# Interface mutations in a minibinder against the type VI secretion lipoprotein VasD

The target is the type VI secretion lipoprotein VasD from Candidatus Manganitrophaceae bacterium.

Target sequence: MLLLVVLMISACANKQIRLAVETSKQLNQGESGMALPLVVRVYQLRNKDRLEQADFQSLWKNDQDVLGDDLVDRREFTLHPNAKKLIEVDRIEGAEYVAIMGLFRRPDDQNKWREIHLLKGWGLTRRLMKIEAYDRKIEIVDY

Starting binder sequence: DDDDDDDEEIEEFLDEENANELEFYRERGLNDEAIKALKKASEKNPSEVLMYFGYFYEETGGEFSEEAQEELREKLRERFQ

Structure prediction before any mutation:
Amino acid sequence: MLLLVVLMISACANKQIRLAVETSKQLNQGESGMALPLVVRVYQLRNKDRLEQADFQSLWKNDQDVLGDDLVDRREFTLHPNAKKLIEVDRIEGAEYVAIMGLFRRPDDQNKWREIHLLKGWGLTRRLMKIEAYDRKIEIVDY
Amino acid sequence: DDDDDDDEEIEEFLDEENANELEFYRERGLNDEAIKALKKASEKNPSEVLMYFGYFYEETGGEFSEEAQEELREKLRERFQ
Repeated sequence: MLLLVVLMISACANKQIRLAVETSKQLNQGESGMALPLVVRVYQLRNKDRLEQADFQSLWKNDQDVLGDDLVDRREFTLHPNAKKLIEVDRIEGAEYVAIMGLFRRPDDQNKWREIHLLKGWGLTRRLMKIEAYDRKIEIVDY
Repeated sequence: DDDDDDDEEIEEFLDEENANELEFYRERGLNDEAIKALKKASEKNPSEVLMYFGYFYEETGGEFSEEAQEELREKLRERFQ
């Protein structure tokens, strides 16, 4: 009985995913070249396959259906050009991956509008995942 | 050690986050009433509001007259209230 209680308490020690995001002055440029605010979605997933196979349009318009049973948690946040943003989400039981997707005005055709990271083993000695966002790209640069 | 570095970095992010958001809108000529309206509308549906703001901002050429800002506030109320 005590061992089960101790194990439950220890599991709660890794409850947060923290994303420190820095953005470019040229973040999310529109057709005119003006930098624009960017909505980002942070997904927690059981499996990365459906996200990896999805195109931008289907995720933008229909992500919950596209991701289906892979989707554990879905949160939206706003980034502004030339800024820093701390994103904190609760790590949900069953999630194996975290992904960040930018709703870019002009998404690229090489999937640089999203990035995915394995959660297994992460968070034991690190508390912060560092992210950089640019005109058409968002990437995890330190974890 | 590494935990201490993360805590300091988190505090830096929090301090800069608030300043940078207001600076972005003010540099583009939004008055406090327009900024407040954007933040209020964004509390419920930030993706749709910010997409709308982006189109409106580009349509005006990246600067807001007082008349444009009144139109923005009215449209935000109509579409997101």

All structures and binding changes described here are computational predictions, not measurements.

## Helix 1 and the loop contacts of helix 3

Trial 1 combines E21R, Y57A and E58K. Binder E21 touches target H80, and binder Y57 rests on target M34 and L36. Binder E58 hydrogen-bonds to the target loop at E31 and S32 and forms a salt bridge with target R105. The modelled interface deteriorates, and the binder has no reliable placement. A lysine facing R105 and the loss of the tyrosine ring are both plausible costs, but they cannot be separated from that of E21R.

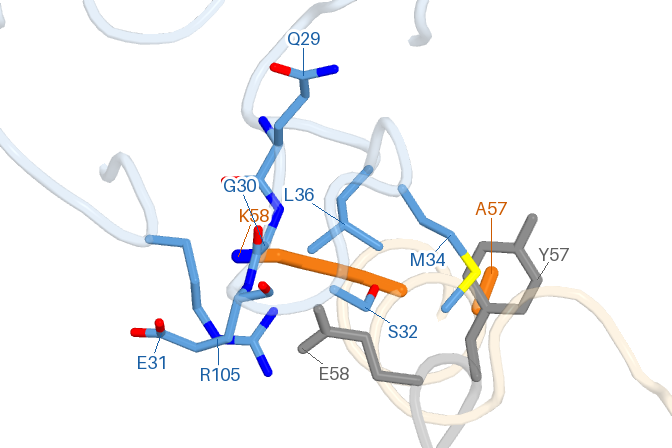
E58K and Y57A overlaid on the earlier pose near target E31, S32, M34, L36 and R105, with old side chains gray, new ones orange and target residues blue. Dashes in these pictures mark polar contacts in a single prediction; the text follows the consensus of the predictions, so the two can differ.

Trial 2 makes the single mutation Y25W in helix 1, where the tyrosine lies against target H80 and hydrogen-bonds to it. The variant comes out behind the starting design in the prediction, with an uncertain pose. Tryptophan is still aromatic, but it is larger and lacks the hydroxyl, so it probably cannot reproduce that bond.

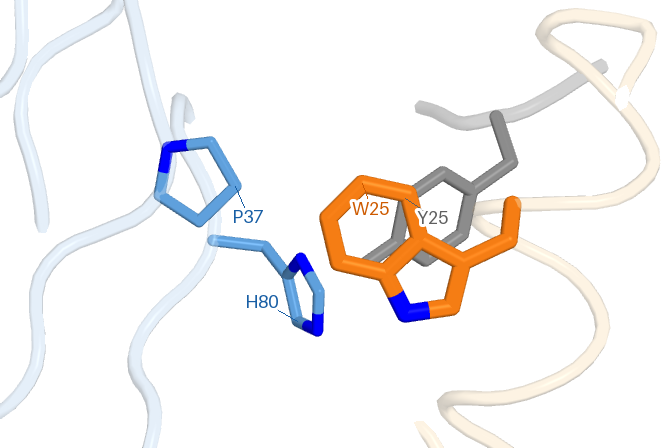
Y25W beside target P37 and H80.

Trial 3 introduces D6F, F13W and E21T. On the target, the aspartate hydrogen-bonds to the R127 backbone, the phenylalanine covers a strand surface formed by A20, V21, E22, K84 and K85, and the glutamate touches H80. The calculation disfavors the combination and gives no dependable contacts. Tryptophan may be too bulky for the phenylalanine's site, although either accompanying mutation could be responsible.

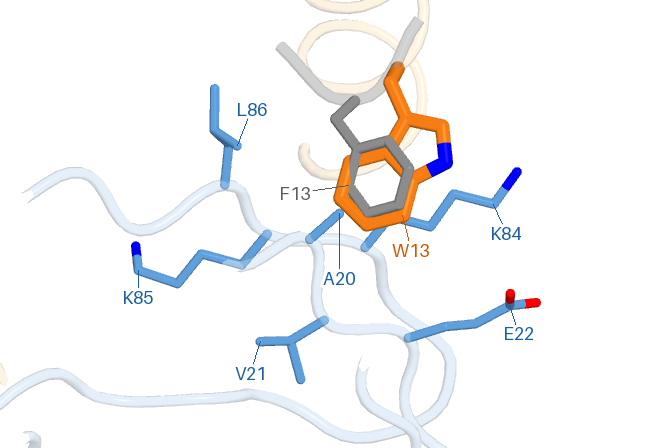
F13W with target A20, V21, E22, K84, K85 and L86.

Trial 4 pairs I10E with L14M. Both original side chains meet target L86, and the isoleucine also reaches target L128. The pair is predicted to impair binding, and the binder's position is unresolved. One possible cause is the cost of placing a carboxylate against nonpolar leucines.

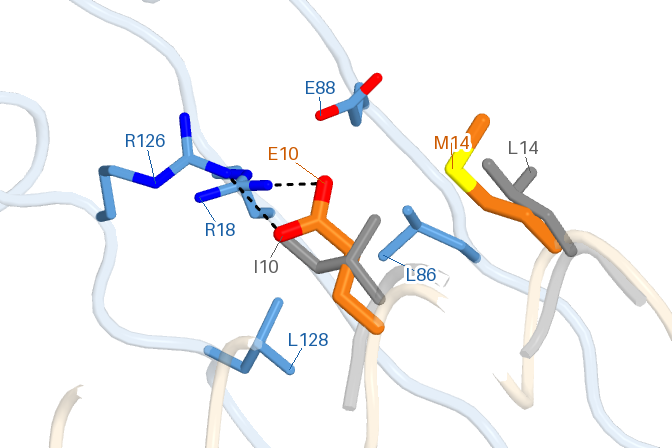
I10E and L14M near target R18, L86, E88 and L128.

In trial 5, N20W replaces a binder asparagine that sits against target A83. This variant is expected to be a weaker binder. No trustworthy pose emerges, but the helix may pass too close to the target here to accommodate an indole ring.

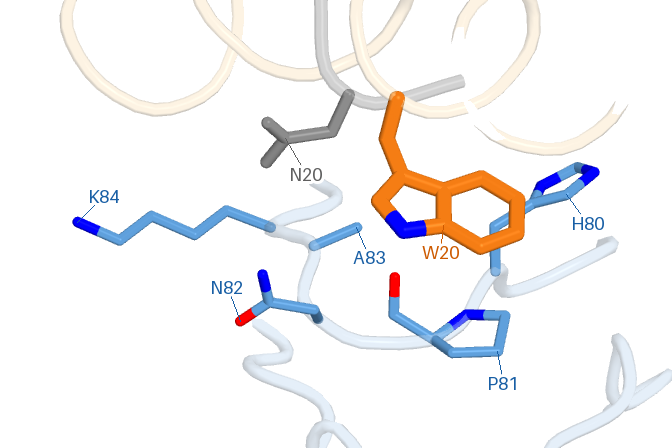
N20W alongside target residues H80 through K84.

Trial 6 tests I10L, F13M and E58Y, altering the binder's respective contacts with target L86 and L128, the strand surface around A20, and the loop residues S32 and R105. The calculation disfavors the set and cannot place it with confidence. Tyrosine cannot preserve the glutamate's salt bridge, and methionine lacks phenylalanine's flat face, so either loss may contribute.

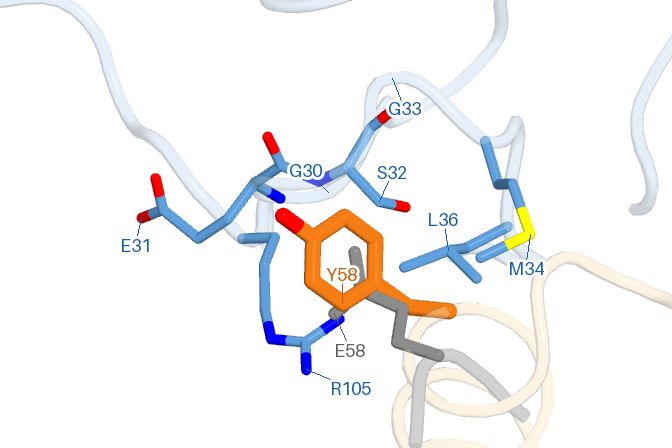
E58Y overlaid on the earlier pose, with target G30 through M34, L36 and R105.

## Contacts around target H80 and the nearby strands

Trial 7 applies Y25Q to the starting design, replacing the ring that touches and hydrogen-bonds to target H80. The modelled interface deteriorates, leaving no well-defined pose. Since glutamine can form hydrogen bonds and tryptophan offers a ring, the results together suggest that this site prefers tyrosine's particular combination of the two.

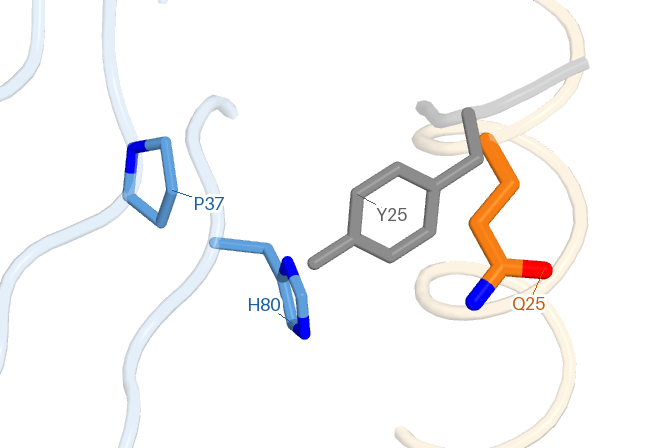
Y25Q next to target P37 and H80.

Trial 8 combines the same Y25Q with E17T, at a binder glutamate that forms a salt bridge with target K85. The variant comes out behind in the prediction, and its contacts cannot be assigned. Threonine is short and uncharged, so it cannot keep the ion pair, but Y25Q alone could account for the outcome.

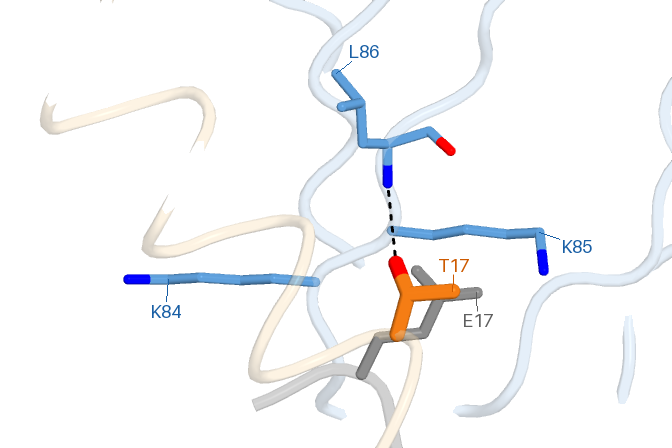
E17T near target K84, K85 and L86.

Trial 9 brings together I10V, N20Q and Y55E. The isoleucine contacts target L86 and L128, the asparagine meets target A83, and the helix 3 tyrosine lies against target R105. Weaker binding is expected, and the docking is uncertain. Glutamate could in principle pair with that arginine, but any such benefit apparently fails to offset the changes in side-chain fit.

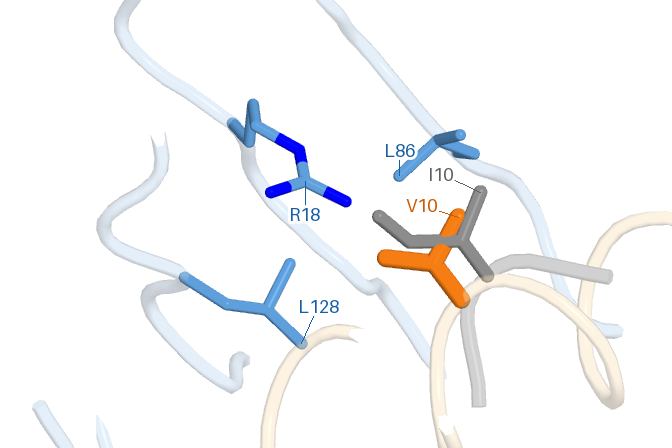
I10V with target R18, L86 and L128.

In trial 10, D6V replaces the aspartate bonded to the backbone of target R127, while Y57E replaces the ring resting on target M34 and L36. These mutations are predicted to impair binding and yield no reliable arrangement. Valine has no side-chain hydrogen-bonding group, and glutamate is probably a poor partner for the nonpolar loop residues.

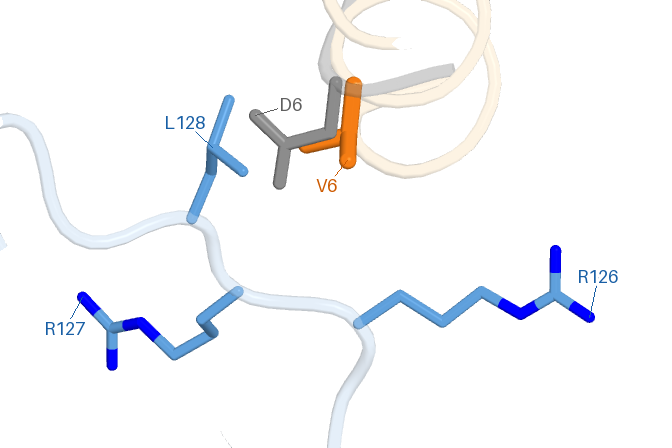
D6V beside target R126, R127 and L128.

Trial 11 shortens three binder side chains through F13L, E21D and Y55A. The originals touch the target's A20 strand surface, H80 and R105, respectively. The calculation disfavors this variant, whose binding mode remains unclear. Reduced surface coverage is a reasonable explanation, though no single mutation can be blamed.

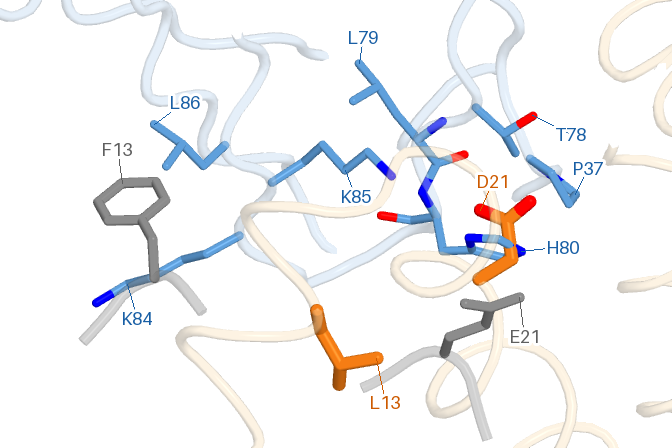
F13L and E21D overlaid on the earlier pose, near target P37, H80, K84, K85 and L86.

## Binder position 47 and the face of helix 1

Trial 12 makes D1N and S47T. Binder D1 has no steady contact with the target, while binder S47, in helix 3, touches target V39. The modelled interface improves, and both mutations are carried forward in the best design so far. The new threonine contacts target L103, whereas the asparagine still finds no consistent partner. Threonine's extra methyl group, suited to a leucine neighbor, is the likelier contributor, although it is not tested alone.

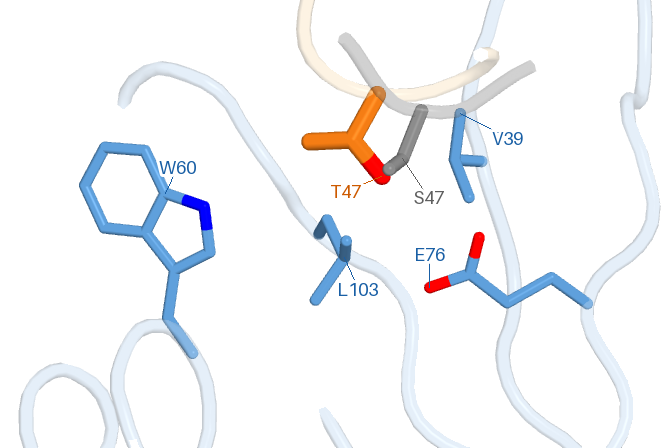
S47T among target V39, W60, E76 and L103.

Trial 13 adds D4L and N20A to this design. The aspartate has no lasting target contact, and the asparagine sits against target A83. The pair comes out behind in the prediction, without a dependable pose. Leucine may be poorly suited to the binder's acidic N-terminal stretch, or alanine may give up useful contact, but the known contacts do not settle this.

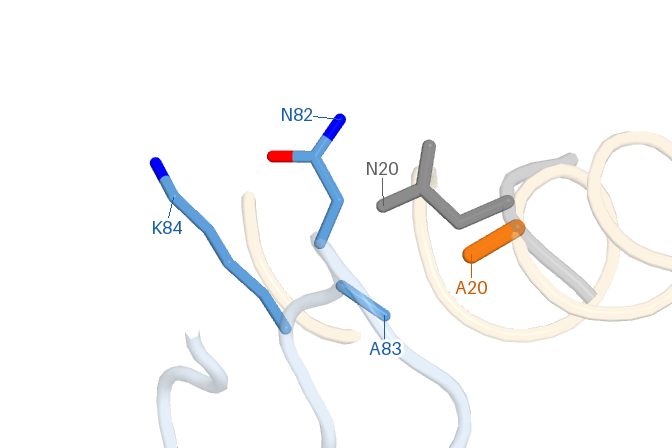
N20A beside target N82, A83 and K84.

Trial 14 tests F13Y alone, adding a hydroxyl to the ring that spans target A20, V21, E22, K84 and K85. The mutation is predicted to impair binding. The tyrosine retains target A20, K84 and K85 but loses V21 and E22, and binder E58 exchanges a contact with target M34 for one with G30. The polar hydroxyl probably shifts the ring away from part of its site.

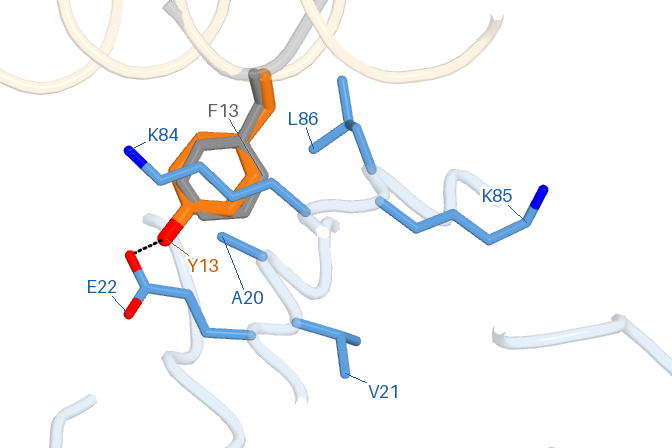
F13Y with target A20, V21, E22, K84, K85 and L86.

Trial 15 combines I10R, N20A and F24Y. In the best design so far, the isoleucine touches target R18, the asparagine meets target A83, and the phenylalanine lies against target P37, H80 and P81. The calculation favors the combination, and all three mutations are kept.

Binder R10 contacts target L86 and forms a salt bridge with target E88, despite the like charge of target R18 nearby. Binder A20 preserves the contact with target A83, and binder Y24 keeps the ring's partners while adding a hydrogen bond to the backbone of target A35. Binder E58 also picks up target G30. The new polar bonds plausibly explain the gain, though neither is isolated. N20A also appears in the disfavored trial 13, so its own effect is unclear.

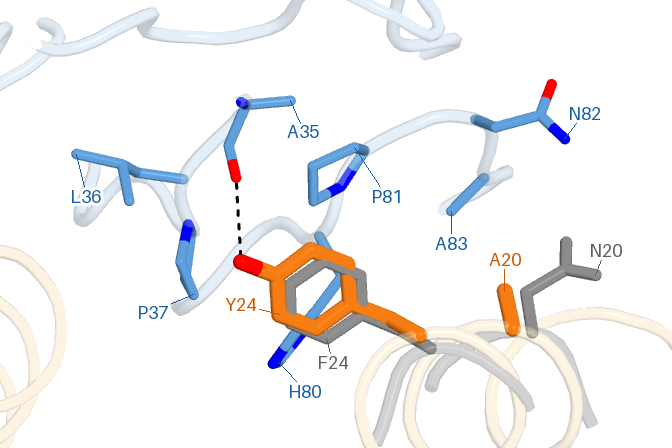
F24Y and N20A near target A35, P37, H80, P81 and A83.

## The interface margin and the patch around target V39

Trial 16 introduces L22V at a helix 1 leucine with no steady target contact. The variant comes out far behind the best design so far in the prediction, and its placement is unreliable. Direct contacts do not explain this. Valine is smaller and less favorable in helices, so it may disturb the fold that positions the neighboring interface residues.

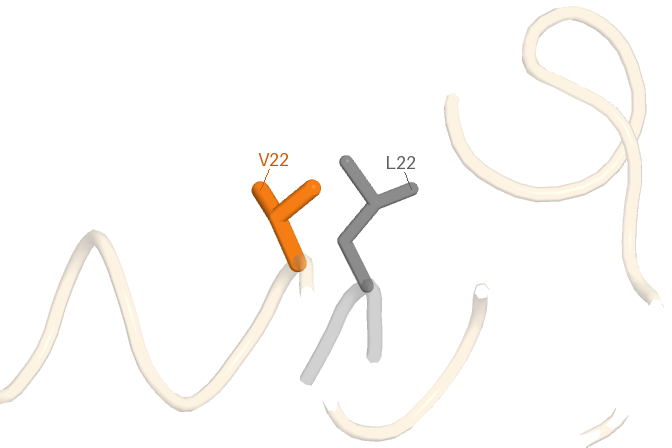
L22V in the binder, with no target residue close enough to be drawn.

Trial 17 pairs D7Q with L50R. Binder D7 only grazes target R18 and R126, whereas binder L50 rests on target P37, V39 and T78. The result is expected to be a much weaker binder, and no clear pose is found. Burying a charge against this largely nonpolar patch is the likelier cause, although D7Q may contribute.

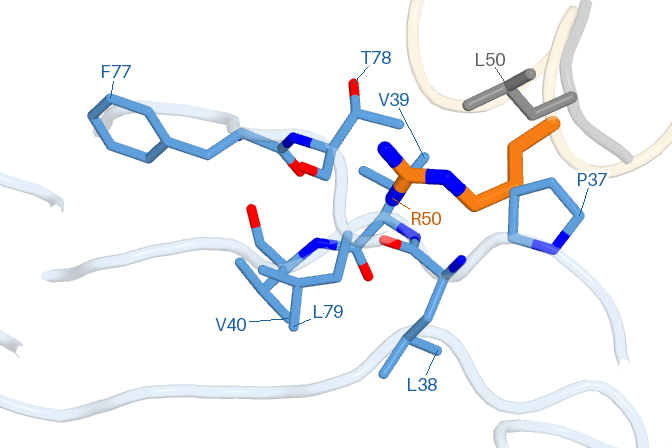
L50R overlaid on the earlier pose, with target P37, V39, T78 and their neighbors.

Trial 18 makes L50M alone, at the same leucine facing target P37, V39 and T78. The modelled interface improves greatly, and the mutation is retained. Methionine touches the same target residues, while binder E58 loses its contact with target G30. No new partner accounts for the gain, but the flexible, unbranched side chain may fit the patch more closely than leucine while avoiding arginine's charge.

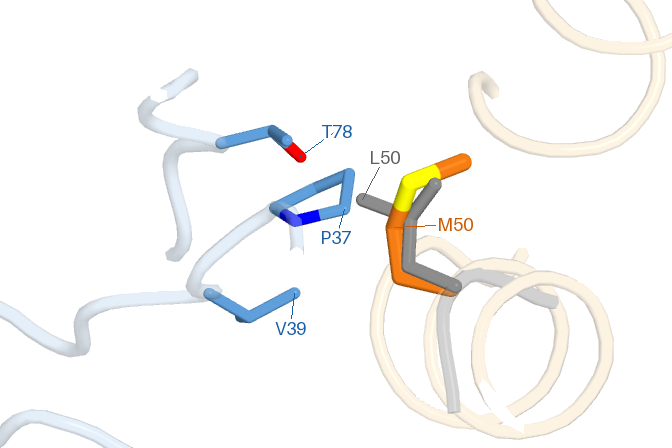
L50M against target P37, V39 and T78.

## The complete interface

The best design overall comes from trial 18 and carries D1N, I10R, N20A, F24Y, S47T and L50M. Its interface is confidently modelled, and it comes out far ahead of the starting design in the prediction.

Final binder sequence: NDDDDDDEEREEFLDEENAAELEYYRERGLNDEAIKALKKASEKNPTEVMMYFGYFYEETGGEFSEEAQEELREKLRERFQ

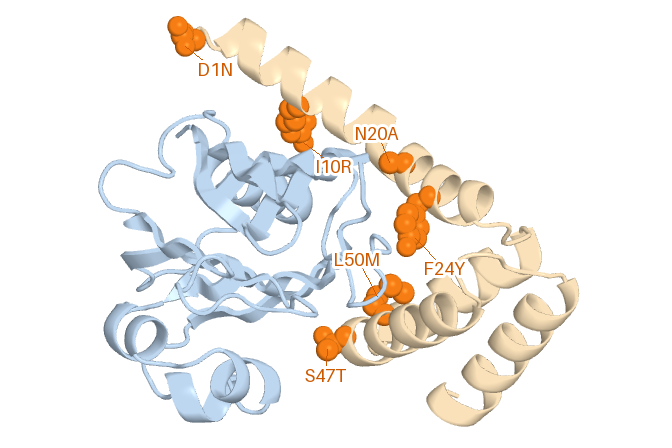
The final complex, with the target pale blue, the binder pale orange and side chains that differ from the start shown as orange spheres.

The predictions favor a binder that covers the target's strands and adjoining loops with closely fitted nonpolar and aromatic side chains. Single mutations give the clearest evidence: methionine at binder position 50 against target P37, V39 and T78, phenylalanine at 13 on the strand surface around target A20, and tyrosine at 25 against target H80.

Combined mutations support, less directly, arginine at binder position 10 paired with target E88, tyrosine at 24 bonded to the target A35 backbone, and threonine at 47, which in the final model touches target L103 and hydrogen-bonds to target E76. Alanine is accommodated at binder position 20. The favored design also keeps binder E9, E12, E17 and E58 in salt bridges with target K130, K84, K85 and R105, respectively, and binder Y55 and Y57 against the target loops.

The predictions disfavor tryptophan at binder position 20, an added hydroxyl at 13, tryptophan or glutamine at 25, and valine at 22, even though that position has no steady target contact. With less certainty, they also argue against a charge at 50 and against giving up the glutamate at 58 or the rings at 55 and 57.